# An Antibody Fv Against Calmodulin

Calmodulin is a calcium-sensing protein of eukaryotic cells. The site considered here lies on its N-terminal lobe, where two aspartate-rich loops adjoin helices bearing both charged and hydrophobic side chains.

Calmodulin: MADQLTDEQISEFKEAFSLFDKDGDGCITTKELGTVMRSLGQNPTEAELQDMINEVDADGNGTIDFPEFLNLMARKMKDTDSEEELKEAFRVFDKDQNGFISAAELRHVMTNLGEKLTDEEVDEMIREADVDGDGQINYDEFVKVMMAK

Starting Fv: VH: EVQLLESGGGLVQPGGSLRLSCAASGFDFDDYFMSWVRQAPGKGLEWVSSINRSGERTYYADSVKGRFTISRDNSKNTLYLQMNSLRAEDTAVYYCARNGPPNFGDGFLMLVWGQGTTVTVSS VL: QAVLTQPASLSASPGASASLTCTLRSGVSVGINYIYWYQQKPGSPPQYLLYYMNDSDKQQGSGVPSRFSGSKDASANAGILLISGLQSEDEADYYCMIAYSRRAVFGGGTKLTVL

Here is the predicted structure of the unmutated complex.
């Protein structure tokens, strides 16, 4: 997971983290996590922040060290990369570049990417995403719903 | 010349207490994190505890948490380790270490080490 | 399960190279951890050698010869201390260390013998 971070990303994360590590002990407070992430261009929700804090601060110390922060950032960046890979796969079929593809094209992409969803699950998601019933799916929104599952 | 001189080791019975001291000289003591690391006879290194510059943040190995207390007196350039409820497995040479300066990532980096003081816990 | 695992011993000839491994336990990624290395000669306290995070973030300890270097083997989830041009004075115990869960954790150490 963290192996996906480049040296440049690690350096940028170190710089941002260091601004809040006032004592120089390699830790920031859990209250500072959101601010550090936002300074790096991330926009975590309050629920996401609480989940991250619960994961790394099981002892309730109120602090996060840099390896823990890197692991959290790597996971967040991996989720973003997976979302972009799905969007790029759908974009191949968006010949008009208008952000929409047909339900048939969307189903084809889902099948070729080896997703573990059944045909019935995919059909249900497509029906929910085709709000107007016109057979055209906003794949940016579909990917967001799919990644939230 | 940077020097770390540990003292306070000795023979103590199980359940007893000892207080180790580490006198620091040759550097600005309150600019540095400090650590205690121990080494049981014939065994490897085991980190025991660390303390930040002000003494407000302390860190402990699970094996000593609740029994040992690290502290520092910056006016006396001295690091302390209060050891209570001692056990046979606490027998070791205890090293005082000055960590790196208060830069990112250096809070647990032990750069300068003392010669150690021996603690023996035996009936 | 130990967080860091080092082989108990390693032998190599003068002038050769020694590659000392420090394997992190499953669930602890070498890619996000600074790997610190220490040398300890008999009867002496440990001495800091170097740390390695990546090629852009590493540090040689004061007075440590350039023939000591750090690296990582991601496929083995391990930190590596390379000692090239081995000299008899390199015979020592070598420990790796990481900051893990707001603690410092040492490996069990490797005794390097130079024959």
């Amino acid at each position: 997971m963290a192996d996906q971070l480049t040296d440049e990303q690690i350096s940028e994360f170190k710089e941002a983290f260091s601004l809040f590590d006032k004592d120089g002990d390699g830790c920031i407070t859990t209250k500072e996590l959101g601010t550090v992430m936002r300074s790096l261009g991330q926009n975590p929700t309050e629920a996401e922040l609480q989940d991250m804090i619960n994961e790394v601060d099981a002892d309730g110390n109120g602090t996060i060290d840099f390896p823990e922060f890197l692991n959290l950032m790597a996971r967040k960046m991996k989720d973003t990369d997976s979302e972009e890979e799905l969007k790029e796969a759908f974009r191949v079929f968006d010949k008009d570049q208008n952000g929409f593809i047909s339900a048939a094209e969307l189903r084809h992409v889902m099948t070729n990417l080896g997703e573990k969803l059944t045909d019935e699950e995919v059909d249900e998601m497509i029906r929910e995403a085709d709000v107007d019933g016109d057979g055209q799916i906003n794949y940016d929104e579909f990917v967001k719903v799919m990644m939230a599952k | 010349e940077v020097q770390l001189l540990e003292s306070g080791g000795g023979l103590v019975q199980p359940g007893g207490s000892l207080r180790l001291s580490c006198a620091a000289s040759g550097f600005d003591f309150d600019d540095y994190f400090m650590s205690w690391v121990r080494q049981a006879p014939g065994k490897g290194l085991e980190w025991v505890s660390s303390i930040n510059r002000s003494g407000e943040r302390t860190y402990y190995a699970d094996s000593v948490k609740g029994r040992f207390t690290i502290s520092r007196d910056n006016s006396k350039n001295t690091l302390y380790l209060q050891m209570n409820s001692l056990r046979a497995e606490d027998t070791a040479v205890y090293y005082c270490a000055r960590n790196g300066p208060p830069n990112f990532g250096d809070g647990f980096l032990m750069l300068v080490w003392g010669q150690g003081t021996t603690v023996t816990v035996s009936s | 399960q130990a967080v860091l695992t080092q082989p108990a011993s390693l032998s190599a000839s003068p002038g050769a190279s020694a590659s000392l491994t420090c394997t992190l336990r499953s669930g602890v990624s070498v890619g996000i951890n600074y790997i610190y290395w220490y040398q300890q000669k008999p009867g002496s306290p440990p001495q800091y050698l170097l740390y390695y995070m990546n090629d852009s973030d590493k540090q040689q300890g004061s007075g440590v010869p350039s023939r000591f270097s750090g690296s990582k083997d991601a496929s083995a989830n391990a930190g590596i201390l390379l000692i090239s041009g081995l000299q008899s004075e390199d015979e020592a115990d070598y420990y790796c260390m990481i900051a893990y869960s707001r603690r410092a954790v040492f490996g069990g150490g490797t005794k390097l013998t130079v024959l």

HC and LC mark the antibody's heavy and light chains, each numbered sequentially; residues with neither label belong to calmodulin. Every structure and binding outcome is computed, with no measurement behind it. Each variant is made from, and compared with, the best design so far, called the working design.

## 1. HC Phe104 and LC Ile32

The first variant has glutamine in place of HC Phe104 and leucine in place of LC Ile32. The phenylalanine rests against calmodulin's Lys14, Phe17, Gly26 and Phe66, the isoleucine against Ala2, Leu70 and Asn71.

The pair is predicted to weaken binding greatly, and no reliable pose emerges. Lost aromatic packing is a plausible cause, though the leucine may contribute.

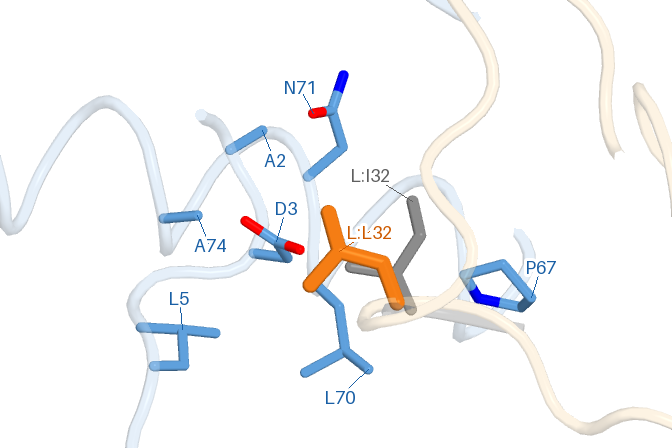
Leucine (orange) in place of LC Ile32 (gray), near calmodulin's Ala2, Leu70 and Asn71 (blue). In every panel, a dashed line is a polar contact in that particular model; the text goes by what most predictions agree on, which may be fewer bonds.

## 2. LC Met53 and LC Arg103

Valine goes in place of LC Met53, which lies against Ile10, and isoleucine in place of LC Arg103, which has no steady partner.

The variant ranks far lower and cannot be placed confidently. Short, branched valine may fail to reach Ile10, but the two effects are inseparable.

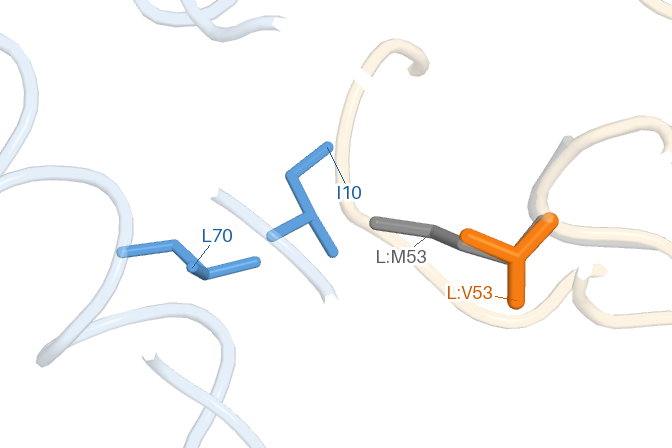
Valine in place of LC Met53, overlaid on the earlier pose near Ile10 and Leu70.

## 3. LC Asn54 and LC Asp57

Histidine stands in place of LC Asn54, a hydrogen-bond partner of Asp7, and glutamine in place of LC Asp57, which forms a salt bridge with Lys14.

The swaps are expected to reduce affinity. Histidine bonds to the Asp7 backbone and meets Ile10, while neutral glutamine only grazes Lys14. The missing charge pair probably matters, although the LC Tyr34–Lys14 and HC Arg53–Asp23 links also disappear.

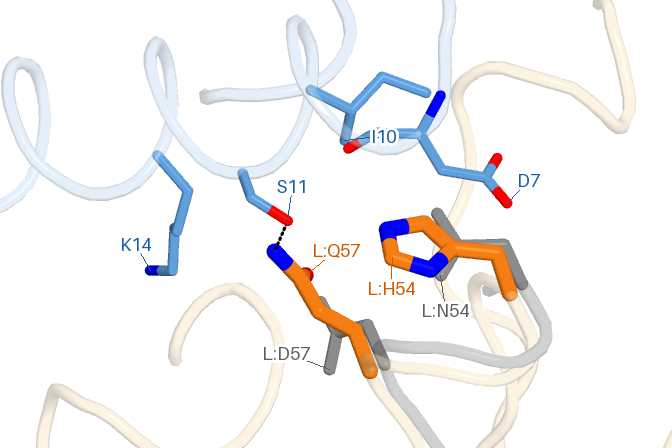
Histidine and glutamine in place of LC Asn54 and LC Asp57, near Asp7, Ile10 and Lys14.

## 4. LC Tyr34

Serine goes in place of LC Tyr34, which hydrogen-bonds to Lys14 and leans on Phe66.

This single swap is predicted to be very harmful, leaving no dependable pose. Serine keeps a hydroxyl but presumably lacks the reach and surface to cover Phe66.

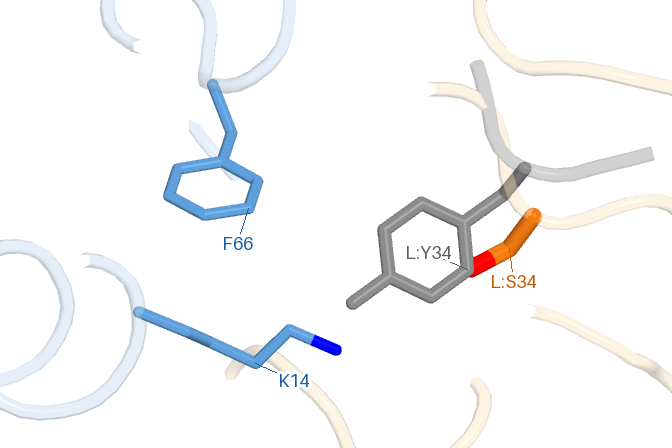
Serine in place of LC Tyr34, with Lys14 and Phe66.

## 5. HC Phe33 and HC Asn103

This variant has alanine in place of HC Phe33, whose ring lies against Asp23 and Asp25, and glutamate in place of HC Asn103, which skims Gly24.

It ranks higher and becomes the working design. Alanine scarcely meets the acidic loop, and the glutamate's backbone bonds to Lys14. That bond, or removing a hydrophobic ring from beside two carboxylates, may outweigh two apparent costs: Asp23 loses its salt bridge to HC Arg53 and now lies near the like-charged HC Glu56.

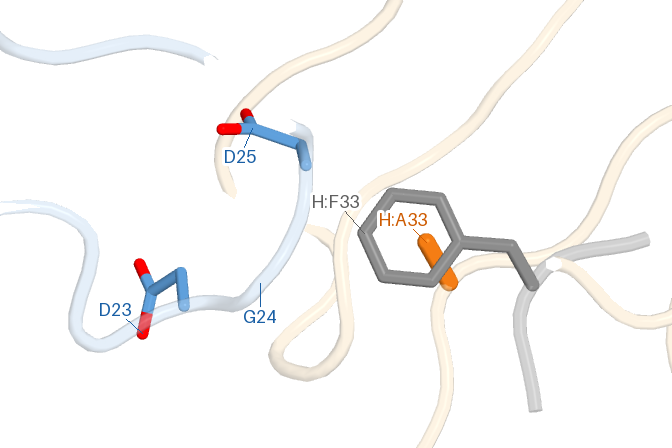
Alanine in place of HC Phe33, beside Asp23, Gly24 and Asp25.

## 6. HC Gly105 and LC Tyr34

Alanine stands in place of HC Gly105, whose backbone bonds to Lys14, and phenylalanine in place of LC Tyr34, which contacts Phe66.

Together they are predicted to weaken binding. Phenylalanine preserves the Phe66 contact, while alanine meets Phe17 and Ser18. The backbone bonds to Lys14 from this position and HC Glu103 vanish, suggesting that the added methyl shifts the loop.

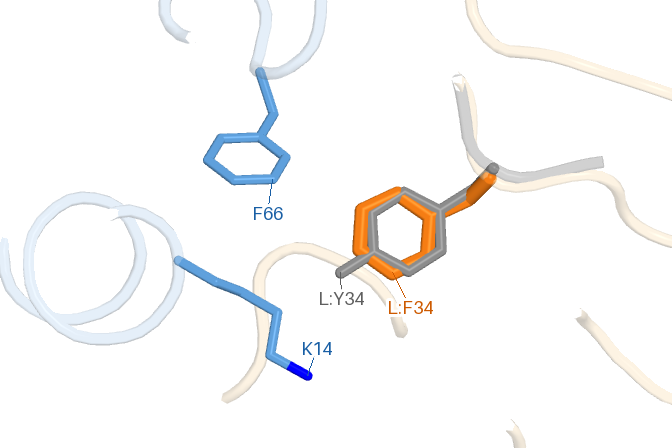
Phenylalanine in place of LC Tyr34, with Lys14 and Phe66.

## 7. LC Met53

Tryptophan goes in place of LC Met53, the packing partner of Ile10.

Affinity is expected to fall sharply, and the pose becomes uncertain. The rigid indole is probably too bulky where flexible methionine fits against the helix.

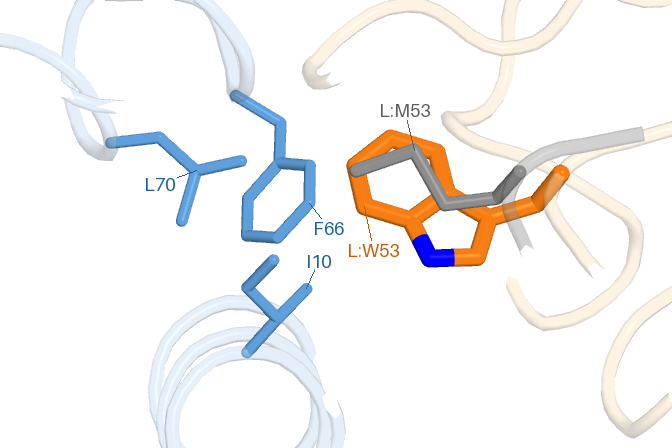
Tryptophan in place of LC Met53, with Ile10, Phe66 and Leu70.

## 8. HC Tyr59 and LC Ser101

Histidine stands in place of HC Tyr59, which bonds to Asp25 and touches Cys27, and threonine in place of LC Ser101, which brushes Asp65 and Glu68.

The swaps are predicted to be harmless but are not kept. Both new residues make only glancing contacts, so the tyrosine's hydrogen bond appears dispensable here.

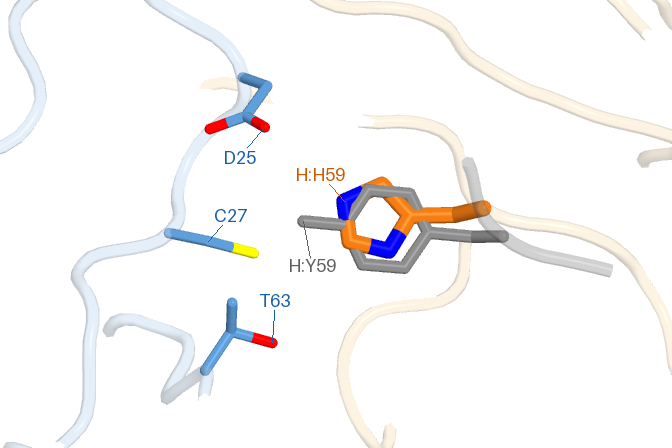
Histidine in place of HC Tyr59, near Asp25, Cys27 and Thr63.

## 9. HC Gly107 and LC Arg102

Proline goes in place of HC Gly107, which skims Gly24 through Gly26, and tyrosine in place of LC Arg102. The arginine lies along Thr63 through Asp65, bonds to Val56 and Asn61, and pairs with Asp59 and Glu68.

The variant ranks far lower, with no trustworthy pose. Tyrosine removes a positive charge from acidic surroundings, and proline restricts the backbone; either could be responsible.

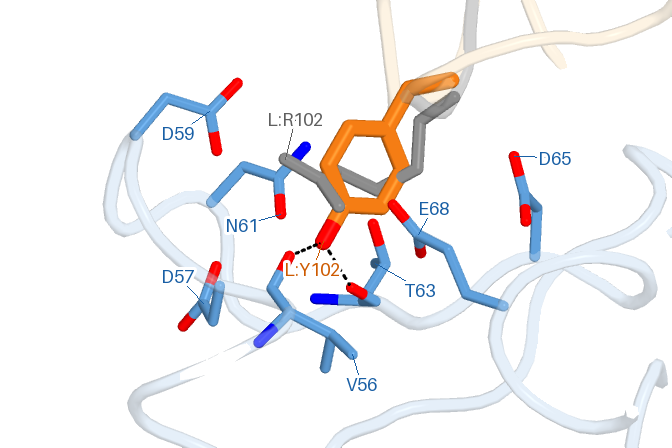
Tyrosine in place of LC Arg102, with Asp59, Asp65 and Glu68.

## 10. HC Pro102 and LC Arg102

This variant has threonine in place of HC Pro102, which rests on Gly24, and lysine in place of LC Arg102, the partner of Asp59 and Glu68.

It is predicted to strengthen binding and becomes the working design. Threonine still meets Gly24. Lysine retains the Glu68 salt bridge and bonds to the backbones of Val56 and Thr63, but gives up Asp59 and Asn61. Conserved charge probably explains why lysine fits; the contacts do not explain the gain.

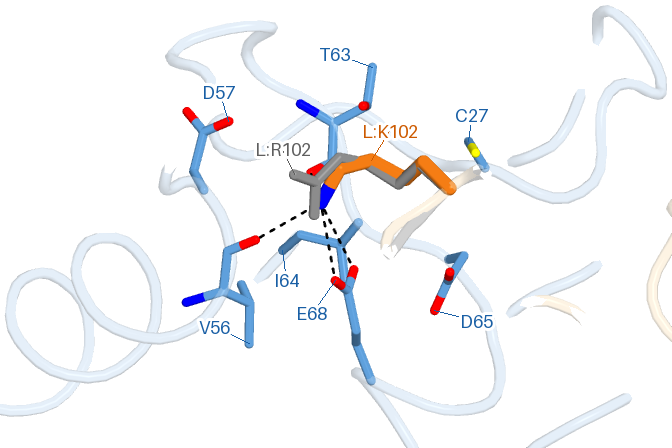
Lysine in place of LC Arg102, among Val56, Thr63, Asp65 and Glu68.

## 11. HC Ser54 and LC Asp57

Threonine stands in place of HC Ser54, which grazes Asp23, and asparagine in place of LC Asp57, the counter-charge to Lys14.

The pair is expected to reduce affinity. Threonine adds no contact, while Lys14 loses its salt bridge and its bonds to HC Glu103 and LC Tyr34. Asparagine closely matches aspartate in shape, so charge is the likely issue, as in variant 3.

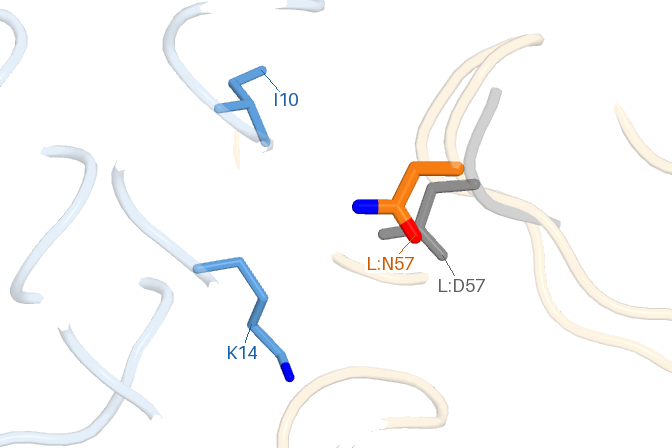
Asparagine in place of LC Asp57, near Ile10 and Lys14.

## 12. LC Tyr100

Alanine goes in place of LC Tyr100, which has only a faint contact with Asp65.

The variant ranks lower. The faint contact persists, but LC Ala99 leaves Pro67 and LC Asn54 loses its bond to Asp7. The ring may therefore act indirectly, bracing the light-chain loops.

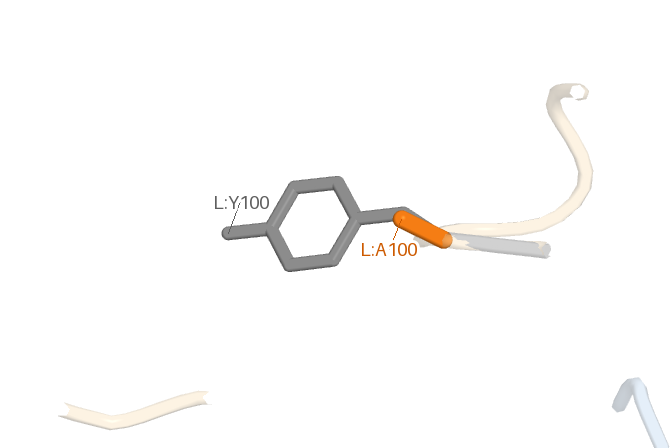
Alanine in place of LC Tyr100, with no calmodulin residue near enough to draw.

## 13. HC Gly105

Tryptophan stands in place of HC Gly105, which holds Lys14 through its backbone.

The swap is predicted to weaken binding severely. Tryptophan reaches Phe17, Asp21, Gly26 and Phe66, yet both backbone bonds to Lys14 go, as do the HC Thr102–Gly24 and HC Asp106–Phe66 contacts. The large ring apparently makes room by displacing its own loop.

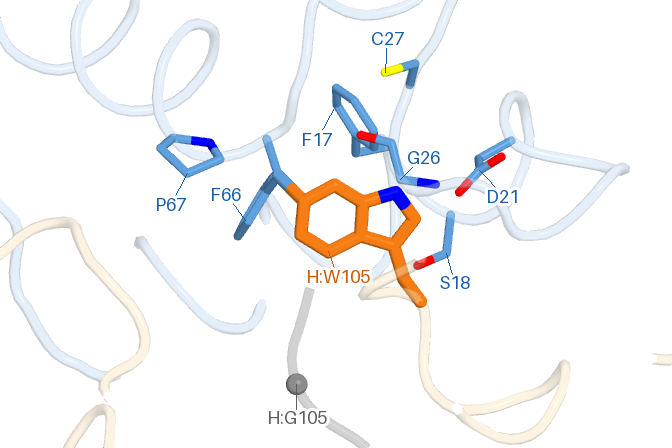
Tryptophan in place of HC Gly105, near Phe17, Asp21, Gly26 and Phe66, with the earlier binder overlaid on the new pose.

## 14. HC Ser54 and HC Asp106

Histidine goes in place of HC Ser54, at the fringe of Asp23, and lysine in place of HC Asp106, which sits against Phe66.

The variant ranks far lower and yields no convincing pose. Charge reversal might disturb the loop or repel Lys14, though histidine's part is unknown.

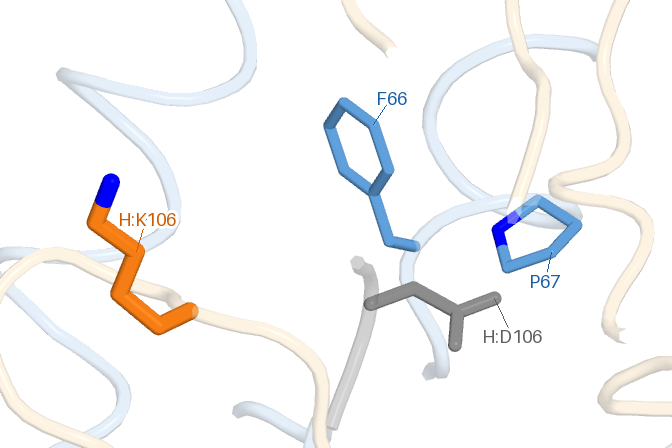
Lysine in place of HC Asp106, overlaid on the earlier pose near Phe66 and Pro67.

## 15. LC Gly31

Lysine stands in place of LC Gly31, which hardly reaches Ile10.

Predicted affinity is about unchanged, and the working design stays. Lysine meets Asp3 and pairs with Asp7, but the LC Asn54–Asp7 and HC Glu103–Lys14 bonds disappear. Gains and losses seem to cancel.

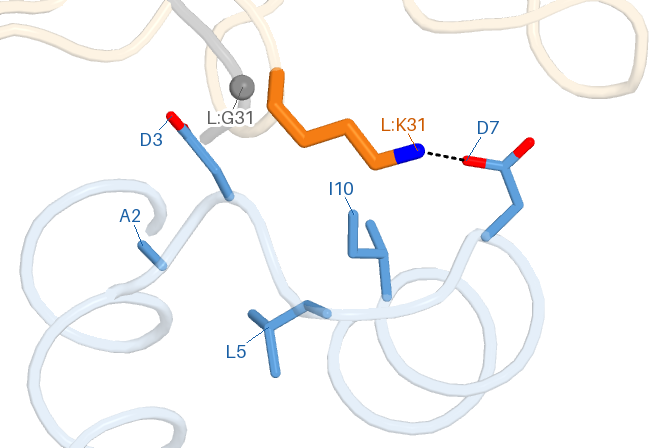
Lysine in place of LC Gly31, near Asp3, Asp7 and Ile10.

## 16. HC Asn52

Serine goes in place of HC Asn52, which bonds to Asp23 and also touches Asp25.

The swap is expected to enhance affinity and enters the working design. Serine keeps those contacts, while HC Arg53 gains packing against Gly24 and the HC Ser54 backbone bonds to Asp23. The shorter side chain likely lets the two loops approach, outweighing a lost LC Tyr34–Lys14 bond.

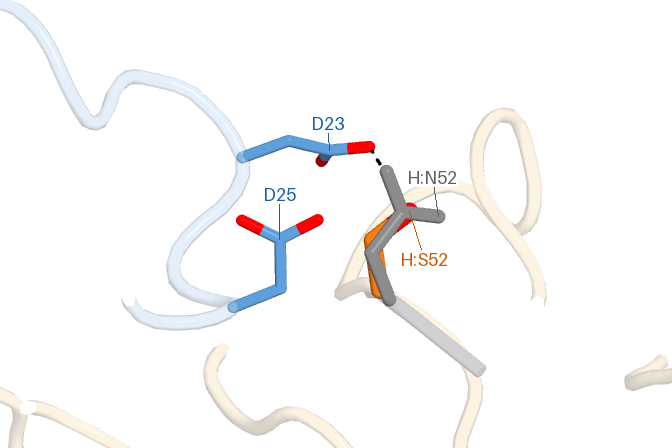
Serine in place of HC Asn52, beside Asp23 and Asp25.

## 17. HC Ser52 and LC Arg103

Proline stands in place of HC Ser52, which bonds to Asp23, and asparagine in place of LC Arg103, which brushes Asp59.

The pair is predicted to be very harmful. Proline still touches the acidic loop but cannot donate a hydrogen bond, and the backbones of HC Arg53 and HC Ser54 also release Asp23. This broken network is the likelier cause, although asparagine also loses the slight Asp59 contact.

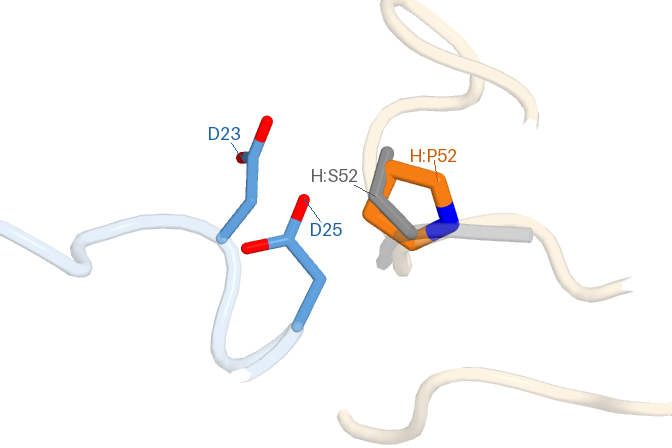
Proline in place of HC Ser52, beside Asp23 and Asp25.

## What calmodulin asks of a binder

Variant 16 is the best overall, ranking far higher than the start, with a confidently predicted interface. It carries HC Ala33, HC Ser52, HC Thr102, HC Glu103 and LC Lys102.

Final Fv: VH: EVQLLESGGGLVQPGGSLRLSCAASGFDFDDYAMSWVRQAPGKGLEWVSSISRSGERTYYADSVKGRFTISRDNSKNTLYLQMNSLRAEDTAVYYCARNGPTEFGDGFLMLVWGQGTTVTVSS VL: QAVLTQPASLSASPGASASLTCTLRSGVSVGINYIYWYQQKPGSPPQYLLYYMNDSDKQQGSGVPSRFSGSKDASANAGILLISGLQSEDEADYYCMIAYSKRAVFGGGTKLTVL

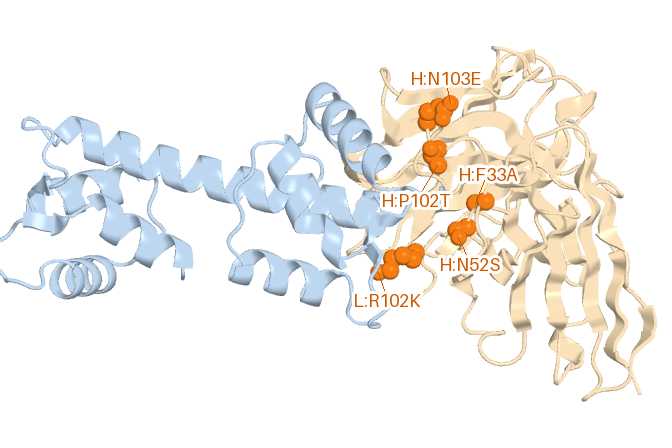
The final complex, with calmodulin pale blue, the Fv pale orange and the changed side chains as orange spheres.

At the acidic loops, the predictions favor a small hydrogen-bond donor at HC 52, facing Asp23, and a long cation at LC 102, facing Glu68. Along the helices, they favor an aromatic ring at LC 34 against Phe66, flexible methionine at LC 53 against Ile10, and a carboxylate at LC 57 for Lys14. Glycine at HC 105 and tyrosine at LC 100 appear to support the contacts around them. The charge preferences rest on paired swaps and are less certain.

The predictions discourage bulk at HC 105 and LC 53, trimming either of those light-chain tyrosines and, more tentatively, proline at HC 52 or HC 107 and replacing HC Phe104 or HC Asp106. Even on this acidic surface, an added positive charge need not help: a new contact seems to pay only when it is worth more than those it displaces.